Interviewer: How does an antibody grip a site where oily methionines and leucines sit among charged lysines? That is the problem posed by a strand and nearby loops of a DUF3297 family protein from Moritella.

The target sequence is: MNDTTSKPALPDHLSGNPRSPHHDEAVFQFDIGIMLNGKERFDVEEYCISEGWVKVPSHKALDRRGQPLMMTMKGKVEAFYK

The starting antibody Fv is: VH: QVQLVQSGAEVKKPGSSVKVSCKASGGRLILFLISWVRQAPGQGLEWMGWIFSILDEINYAQKFQGRVIITADESSNTAYMELNSLKSEDTAVYYCAKNANDQVVIDLEGFDGYIDIWGQGTMVTVSS VL: DIVLTQTPLSLPVSLGDQASISCRSSQSLLSSNGDTYLHWYLQKPGQSPKLLIYKASNRDSGVPDRFSGSGSGTDFTLKISRVEAEDLGVYFCSQFRGFGPATFGAGTKLELK

Backbone model:
Amino acid sequence: MNDTTSKPALPDHLSGNPRSPHHDEAVFQFDIGIMLNGKERFDVEEYCISEGWVKVPSHKALDRRGQPLMMTMKGKVEAFYK
Amino acid sequence: QVQLVQSGAEVKKPGSSVKVSCKASGGRLILFLISWVRQAPGQGLEWMGWIFSILDEINYAQKFQGRVIITADESSNTAYMELNSLKSEDTAVYYCAKNANDQVVIDLEGFDGYIDIWGQGTMVTVSS
Amino acid sequence: DIVLTQTPLSLPVSLGDQASISCRSSQSLLSSNGDTYLHWYLQKPGQSPKLLIYKASNRDSGVPDRFSGSGSGTDFTLKISRVEAEDLGVYFCSQFRGFGPATFGAGTKLELK
Repeated sequence: MNDTTSKPALPDHLSGNPRSPHHDEAVFQFDIGIMLNGKERFDVEEYCISEGWVKVPSHKALDRRGQPLMMTMKGKVEAFYK
Repeated sequence: QVQLVQSGAEVKKPGSSVKVSCKASGGRLILFLISWVRQAPGQGLEWMGWIFSILDEINYAQKFQGRVIITADESSNTAYMELNSLKSEDTAVYYCAKNANDQVVIDLEGFDGYIDIWGQGTMVTVSS
Repeated sequence: DIVLTQTPLSLPVSLGDQASISCRSSQSLLSSNGDTYLHWYLQKPGQSPKLLIYKASNRDSGVPDRFSGSGSGTDFTLKISRVEAEDLGVYFCSQFRGFGPATFGAGTKLELK
């Protein structure tokens, strides 16, 4: 049966933050992989393919609210289902 | 408004080590790419290496590989350069310097590497 | 490593002269994004180096407009249209492409005749 298990197209801009306007519950039913400059990353919290960046938390620095400082890493971004 | 203030002058014997400090103000050092550059008396500038603490990245000039250790302490907002096995030709002024960069945006392909702020320098004299 | 060759190494001038300093790079400093990663510094006697020009032609904040940088690829020039006493010192070019290594020219000492 070709039901609701079809994988939706991965969006150009996707956030793992439920409060982001770029959050998409449908894609998070599946495992998502992210490549930055041809190397897979496992710490990406947000990406934009057309603008060529990912957002990753720092393991070393906190922001003013005591949360991991978010860094923007620029490069060639590819997203895929695993 | 960013300033880099270095530790005071030192006189060392051959074979010993020196550790120069570089304290940042007006910004968070962990977000800076910090280079170390030295200048022997009457000579040009020689890059020794850099640290980019937020990425845990350190790069040493090949000439100094194995003799130099560059570190940073986030709690004191201070970078350090330690040079071991000192020789008389290591007599120089040692500078820390900050590269211009956007503190939270890292372009892995087009990183702009010009230095915009220099510390005042630390004279290290190596003599018997 | 990218080698930067400056000429001249010593440049005697009178105040009010035009001065011109060359820097030649062993490799192109033009990147695919259109920026050129060649920079100029002035070190006055007894002082730390200070940024004058970044990316070949951009003056740093507070640098007088008598300073201008030009060039592309491998050949670069720093000009001072009218030398003042405060301009005396050692000028050097520098590159820091990508994540290094950084290199510096040997310097050009601008000094009174």

Designer: Nothing here is measured: structures and outcomes alike come from computational prediction. Numbering runs sequentially along each chain. Initially, VH CDR-H3 pairs backbone to backbone with the target's Thr72 and Lys74, while CDR-H1 and CDR-H2 meet the loop around its Lys60.

Interviewer: Take VH p.Asp56Ile, p.Val104Ile and p.Leu108Ile. Asp56, in CDR-H2, forms a salt bridge with target Lys60. In CDR-H3, Val104 and Leu108 touch target Leu69 and Leu36 respectively. Would these mutations likely compromise the hold?

Designer: Yes, the predicted hold weakens. The variant has no reliable pose. Isoleucine cannot form a salt bridge, which may matter, but the mutations cannot be judged separately.

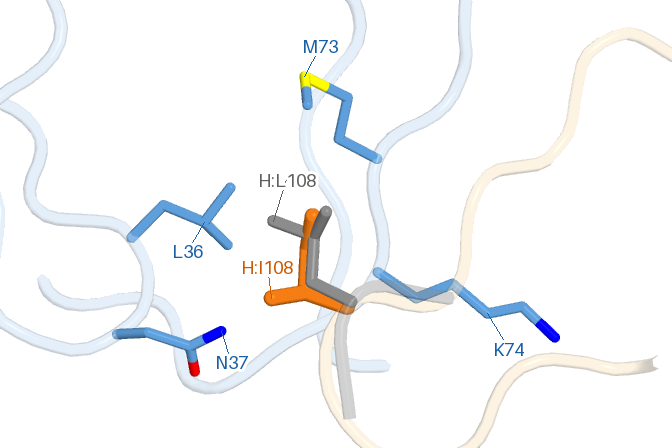
VH p.Leu108Ile near Leu36, Asn37, Met73 and Lys74, with the old side chain gray, the new one orange and target residues blue. Throughout, dashed lines are the polar contacts of just the one model drawn; the discussion ignores those that don't recur across predictions.

Interviewer: Consider VH p.Ser53Gln, p.Asp56Tyr and p.Asp107Trp. The backbone of CDR-H2 Ser53 hydrogen-bonds to target Lys60, Asp56's partner, and CDR-H3 Asp107 rests against target Lys74. Does this variant retain, exceed or fall short of the working design's binding?

Designer: It is predicted to fall far short. Its placement is uncertain, but trading acids beside lysines for bulky aromatics could spoil both charge and fit.

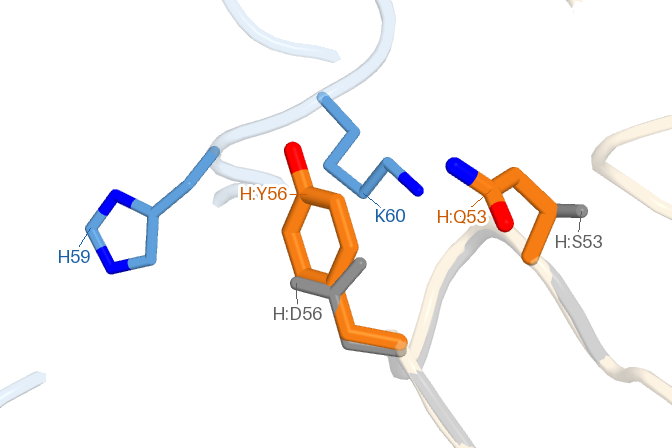
VH p.Asp56Tyr and p.Ser53Gln laid onto the earlier pose, near target His59 and Lys60.

Interviewer: VH p.Ile54Arg, p.Asp56Thr and p.Asp107Asn replace the same aspartates, plus a CDR-H2 isoleucine lying against target Ser58 and Met71. Does this variant bind less or more avidly?

Designer: Much less avidly, the model predicts, with no dependable pose. Arginine plausibly brings unwanted charge to a largely oily contact.

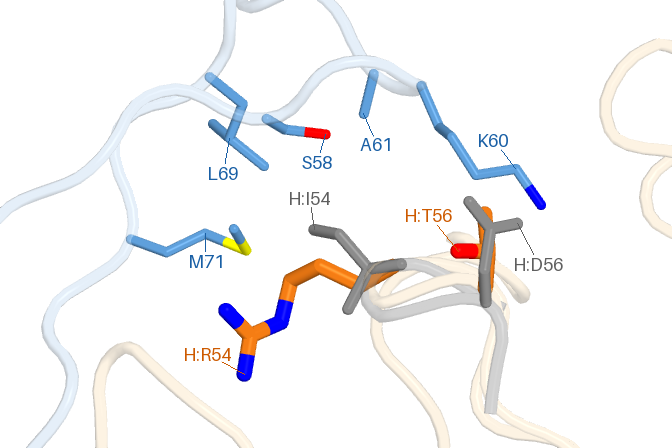
VH p.Ile54Arg and p.Asp56Thr laid onto the earlier pose, near target Ser58, Lys60 and Met71.

Interviewer: What is the net effect of VH p.Leu31Val, p.Asp56Gln and p.Asp107Lys? Leu31, in CDR-H1, only grazes target Leu69, and the aspartates meet the target's lysines.

Designer: A large net loss in predicted binding. The contacts are unresolved, though a lysine facing target Lys74 could be repelled.

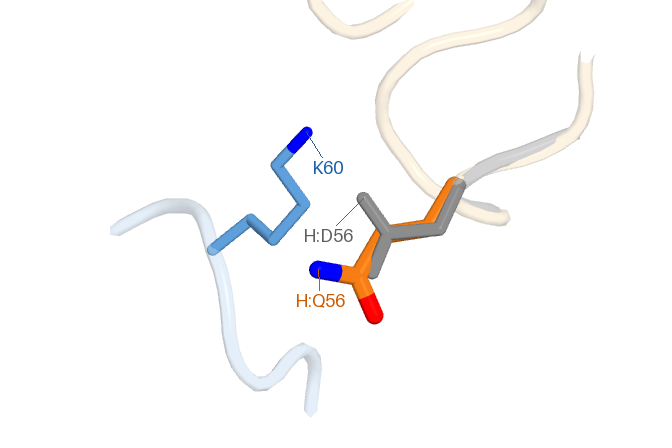
VH p.Asp56Gln laid onto the earlier pose, beside target Lys60.

Interviewer: Tell me if VH p.Leu31Tyr, p.Leu55Thr and p.Val104Lys compromise binding. Leu31 and Val104 both neighbour target Leu69, while CDR-H2 Leu55 brushes target Met71 and Met73.

Designer: Yes, predicted binding is compromised. No clear pose emerges. Each mutation adds polarity beside a hydrophobic patch, a possible cause.

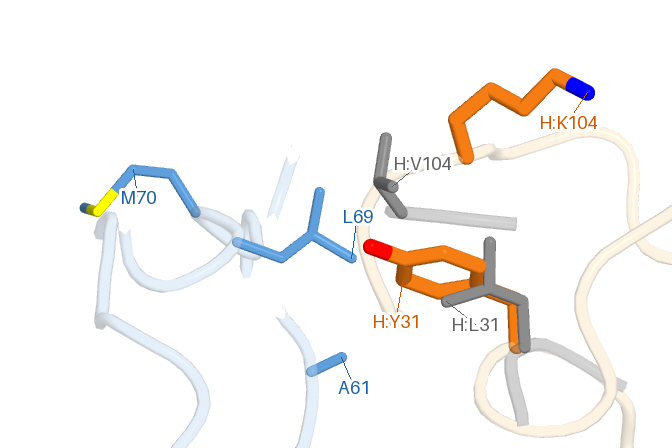
VH p.Val104Lys and p.Leu31Tyr laid onto the earlier pose, near target Ala61, Leu69 and Met70.

Interviewer: Would VH p.Ile54Val, p.Asp107Thr and p.Leu108Pro likely compromise the hold? Ile54 meets target Met71, Asp107 meets target Lys74, and Leu108 bonds to that lysine's backbone.

Designer: Yes, the hold probably loosens, and the pose is in doubt. Proline lacks an amide hydrogen and could disturb the pairing, though the other mutations may contribute.

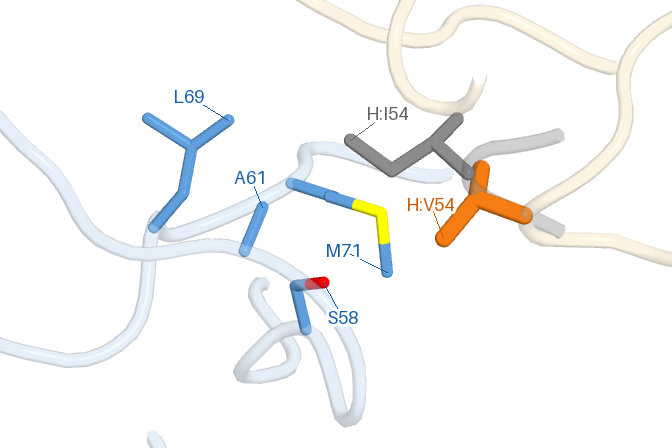
VH p.Ile54Val near target Ser58, Ala61, Leu69 and Met71.

Interviewer: VH p.Ser53Asp, p.Ile54Thr and p.Asp107Asn alter residues touching target Lys60, Met71 and Lys74 respectively. Is the working design's binding retained, exceeded or missed?

Designer: The prediction falls short of it, without a trustworthy pose. Any benefit from another acid near Lys60 may be outweighed by lost hydrophobic contact or lost charge elsewhere.

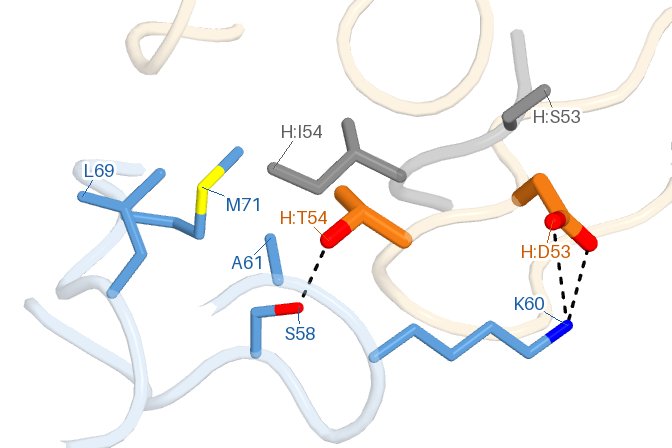
VH p.Ile54Thr and p.Ser53Asp near target Ser58, Lys60 and Met71.

Interviewer: With VH p.Arg28Lys, p.Asp56Gly and p.Asp107His, is binding less or more avid? CDR-H1 Arg28 hydrogen-bonds to the backbone of target Leu62, and the aspartates face Lys60 and Lys74.

Designer: Less avid, by prediction. The model cannot place this variant firmly. Glycine leaves nothing to pair with Lys60, and lysine may not reproduce arginine's bond.

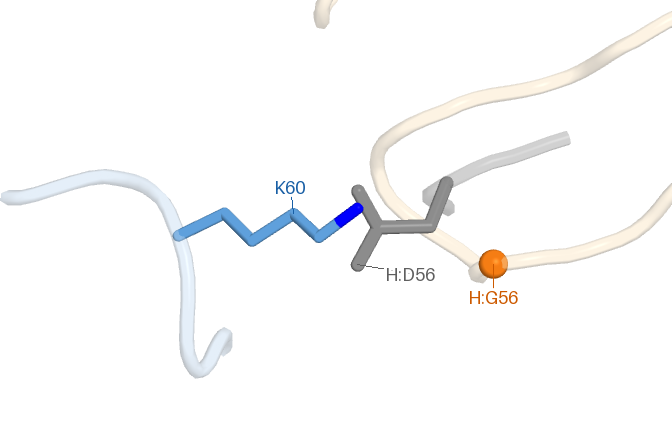
VH p.Asp56Gly beside target Lys60.

Interviewer: What net effect do VH p.Leu55Phe, p.Asp56Asn and p.Leu108Ile have? The old residues skim the target's methionines, pair with its Lys60 and touch its Leu36, respectively.

Designer: A predicted net loss, with the pose unsettled. Asparagine keeps aspartate's shape without its charge, hinting that charge matters, but the leucine changes cloud that reading.

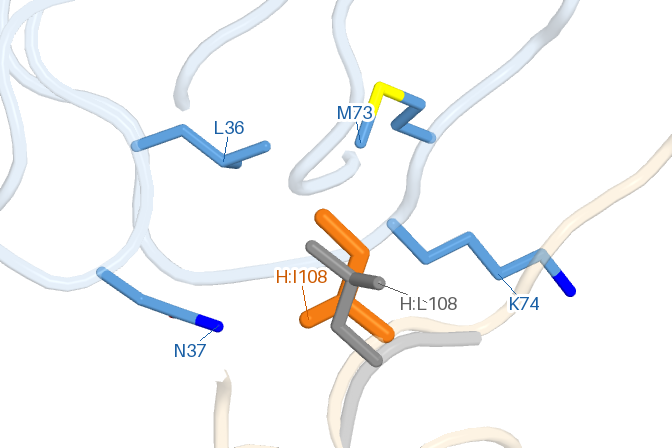
VH p.Leu108Ile near target Leu36, Asn37, Met73 and Lys74.

Interviewer: VH p.Ile54Tyr, p.Leu55Glu and p.Asp56Glu change the CDR-H2 stretch that meets target Ser58, Met71, Met73 and Lys60. Tell me if they compromise binding.

Designer: Yes, in the model they do, and no convincing pose forms. Position 56 stays acidic, so glutamate's extra length, tyrosine's bulk or a charge beside the methionines could be responsible.

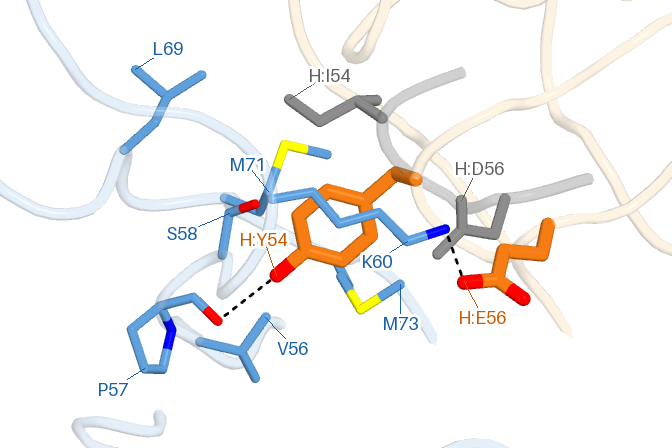
VH p.Ile54Tyr and p.Asp56Glu near target Ser58, Lys60, Met71 and Met73.

Interviewer: Would VH p.Val104Leu and p.Ile106Phe, with VL p.Asp35Asn, likely compromise the hold? Val104 touches target Leu69, Ile106 touches target Met71, and both pair with the strand. VL Asp35, in CDR-L1, makes no lasting contact.

Designer: Unlikely; the hold is predicted to tighten, and this becomes the working design. VH Leu104 now also reaches Met71 and Phe106 adds Met73, both keeping their backbone bonds. VH Val105 gains target Thr72, while Leu108 loses Leu36 and its bond to Lys74. VL Asn35 stays clear of the target. Fuller coverage of the methionines probably helps, though no mutation is isolated.

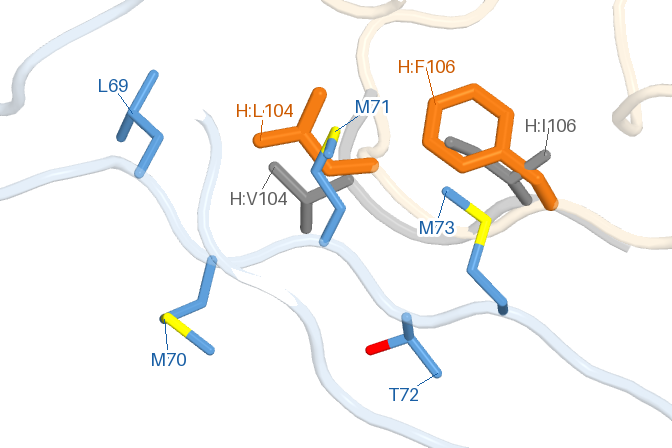
VH p.Ile106Phe and p.Val104Leu along target Leu69 through Met73.

Interviewer: In this working design, VH Ser53 grazes target Lys60, Leu108 touches target Asn37, and CDR-H3 Ile115 has no steady partner on the target. Do VH p.Ser53Arg, p.Leu108Arg and p.Ile115Ala retain, exceed or fall short of its binding?

Designer: They exceed it in the prediction and are carried forward. The contacts do not explain why: Arg53 puts positive charge near Lys60, and neither Arg108 nor Ala115 steadily touches the target.

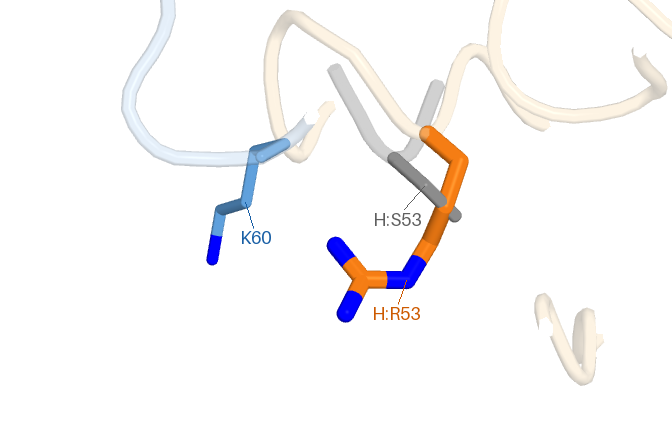
VH p.Ser53Arg beside target Lys60.

Interviewer: Do VH p.Ile30Ser, p.Asp56His and p.Val105Ser give less or more avid binding? CDR-H1 Ile30 leans on target Lys60 and Ala61, Asp56 holds its salt bridge, and Val105 meets target Thr72 and Lys74.

Designer: Far less avid binding is expected, with no reliable pose. The serines offer little hydrophobic surface and histidine no negative charge, so both halves of the interface may suffer.

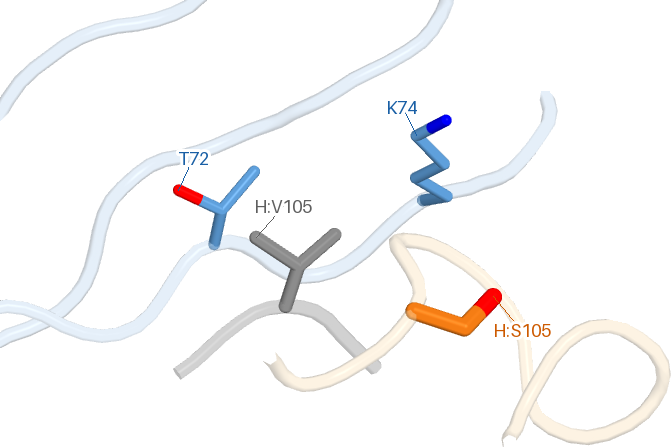
VH p.Val105Ser laid onto the earlier pose, near target Thr72 and Lys74.

Interviewer: What is the net effect of VH p.Leu31Ile, p.Ile54Val and p.Phe106Tyr? Leu31 skims target Leu69, Ile54 meets Ser58 and Met71, and Phe106 covers Met71 and Met73.

Designer: A large predicted loss, although most contacts survive. Ile31 still skims Leu69, and Tyr106 keeps the methionines and backbone bonds. Val54 touches Ala61 and Met71 and bonds to Ser58 through its backbone, while VH Ile30 loses Lys60. Tyrosine's hydroxyl may suit this oily spot poorly, but the contacts hardly explain such a drop.

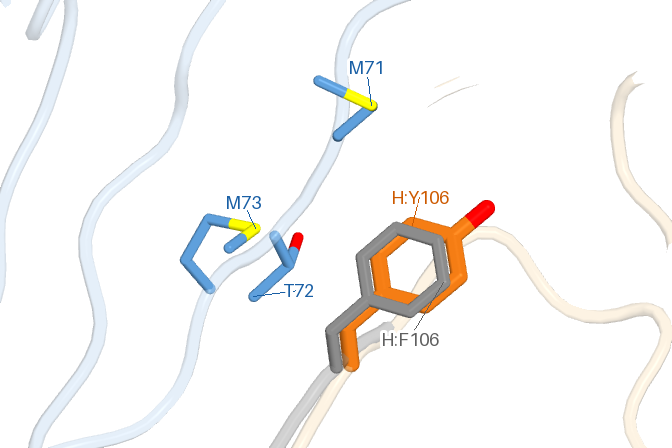
VH p.Phe106Tyr near target Met71, Thr72 and Met73.

Interviewer: Tell me if VH p.Asn99Gly and p.Gly113Ala in CDR-H3, with VL p.Ala102Met in CDR-L3, compromise binding. None of the old residues consistently touches the target.

Designer: They don't; predicted binding strengthens, making this the working design. The new residues make no steady target contact either, but VH Arg108 now rests on target Asn37. The effect is probably indirect, perhaps through the shape of CDR-H3.

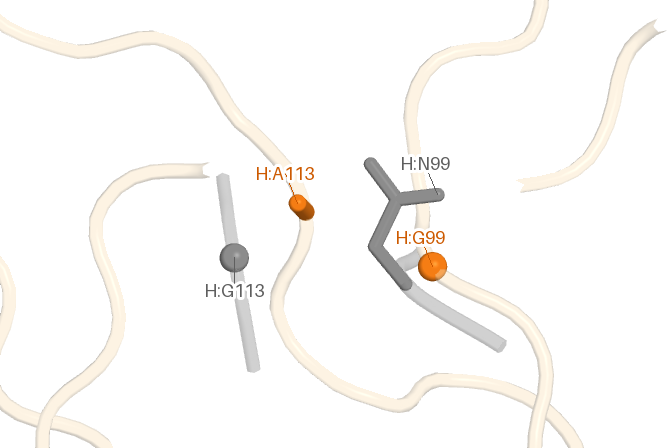
VH p.Asn99Gly and p.Gly113Ala, with no target residue close enough to draw.

Interviewer: Would VH p.Leu31Thr, p.Arg53His and p.Phe106Trp likely compromise the hold? Leu31 now sits against target Leu69, Arg53 is near Lys60, and Phe106 spans Met71 and Met73.

Designer: Yes, the predicted hold is much weaker. Thr31 and His53 only brush their target neighbours. Trp106 keeps the backbone bonds and Met73 but loses Met71, while VH Ile30 loses Lys60 and Val105 loses Thr72. The larger ring may shift the fit, though the other mutations could too.

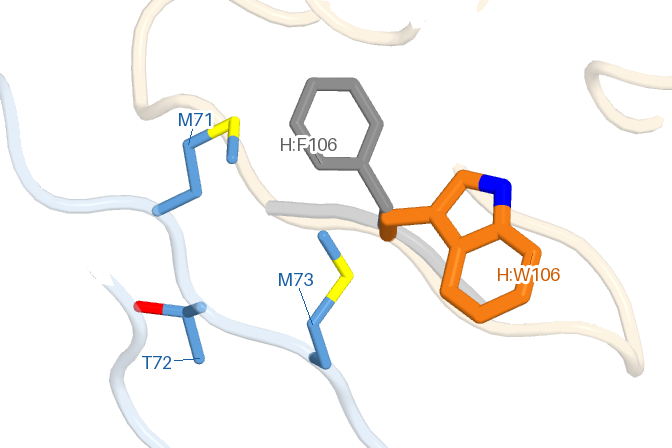
VH p.Phe106Trp near target Met71, Thr72 and Met73.

Interviewer: Which design comes out best?

Designer: The working design carrying VH p.Ser53Arg, p.Asn99Gly, p.Val104Leu, p.Ile106Phe, p.Leu108Arg, p.Gly113Ala and p.Ile115Ala, with VL p.Asp35Asn and p.Ala102Met. Its predicted binding is far better than the start's, and its interface is modelled with confidence.

Its sequence is: VH: QVQLVQSGAEVKKPGSSVKVSCKASGGRLILFLISWVRQAPGQGLEWMGWIFRILDEINYAQKFQGRVIITADESSNTAYMELNSLKSEDTAVYYCAKGANDQLVFDREGFDAYADIWGQGTMVTVSS VL: DIVLTQTPLSLPVSLGDQASISCRSSQSLLSSNGNTYLHWYLQKPGQSPKLLIYKASNRDSGVPDRFSGSGSGTDFTLKISRVEAEDLGVYFCSQFRGFGPMTFGAGTKLELK

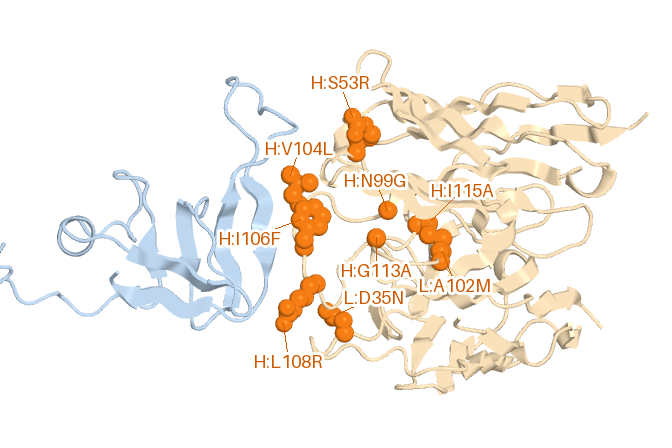
The whole final complex, with the target pale blue, the binder pale orange and side chains that differ from the start as orange spheres.

Interviewer: What does this target want from a binder?

Designer: The predictions favor a VH CDR-H3 whose backbone pairs with target Thr72 and Lys74, with Leu104 and Phe106 covering the target's Leu69, Met71 and Met73. Hydrophobic residues at VH 30, 31, 54 and 105 complete the packing, and VH Arg28 bonds to the backbone of target Leu62.

They also favor aspartates at VH 56 and 107, facing target Lys60 and Lys74. Every variant replacing either fares worse, as does every one replacing VH Ile54, though always alongside other mutations. VH 53 and 108 can accommodate arginine, and positions away from the target can matter too.

The models argue against removing those acids, putting polar or charged groups on the hydrophobic patch, and using tyrosine or tryptophan in place of VH Phe106.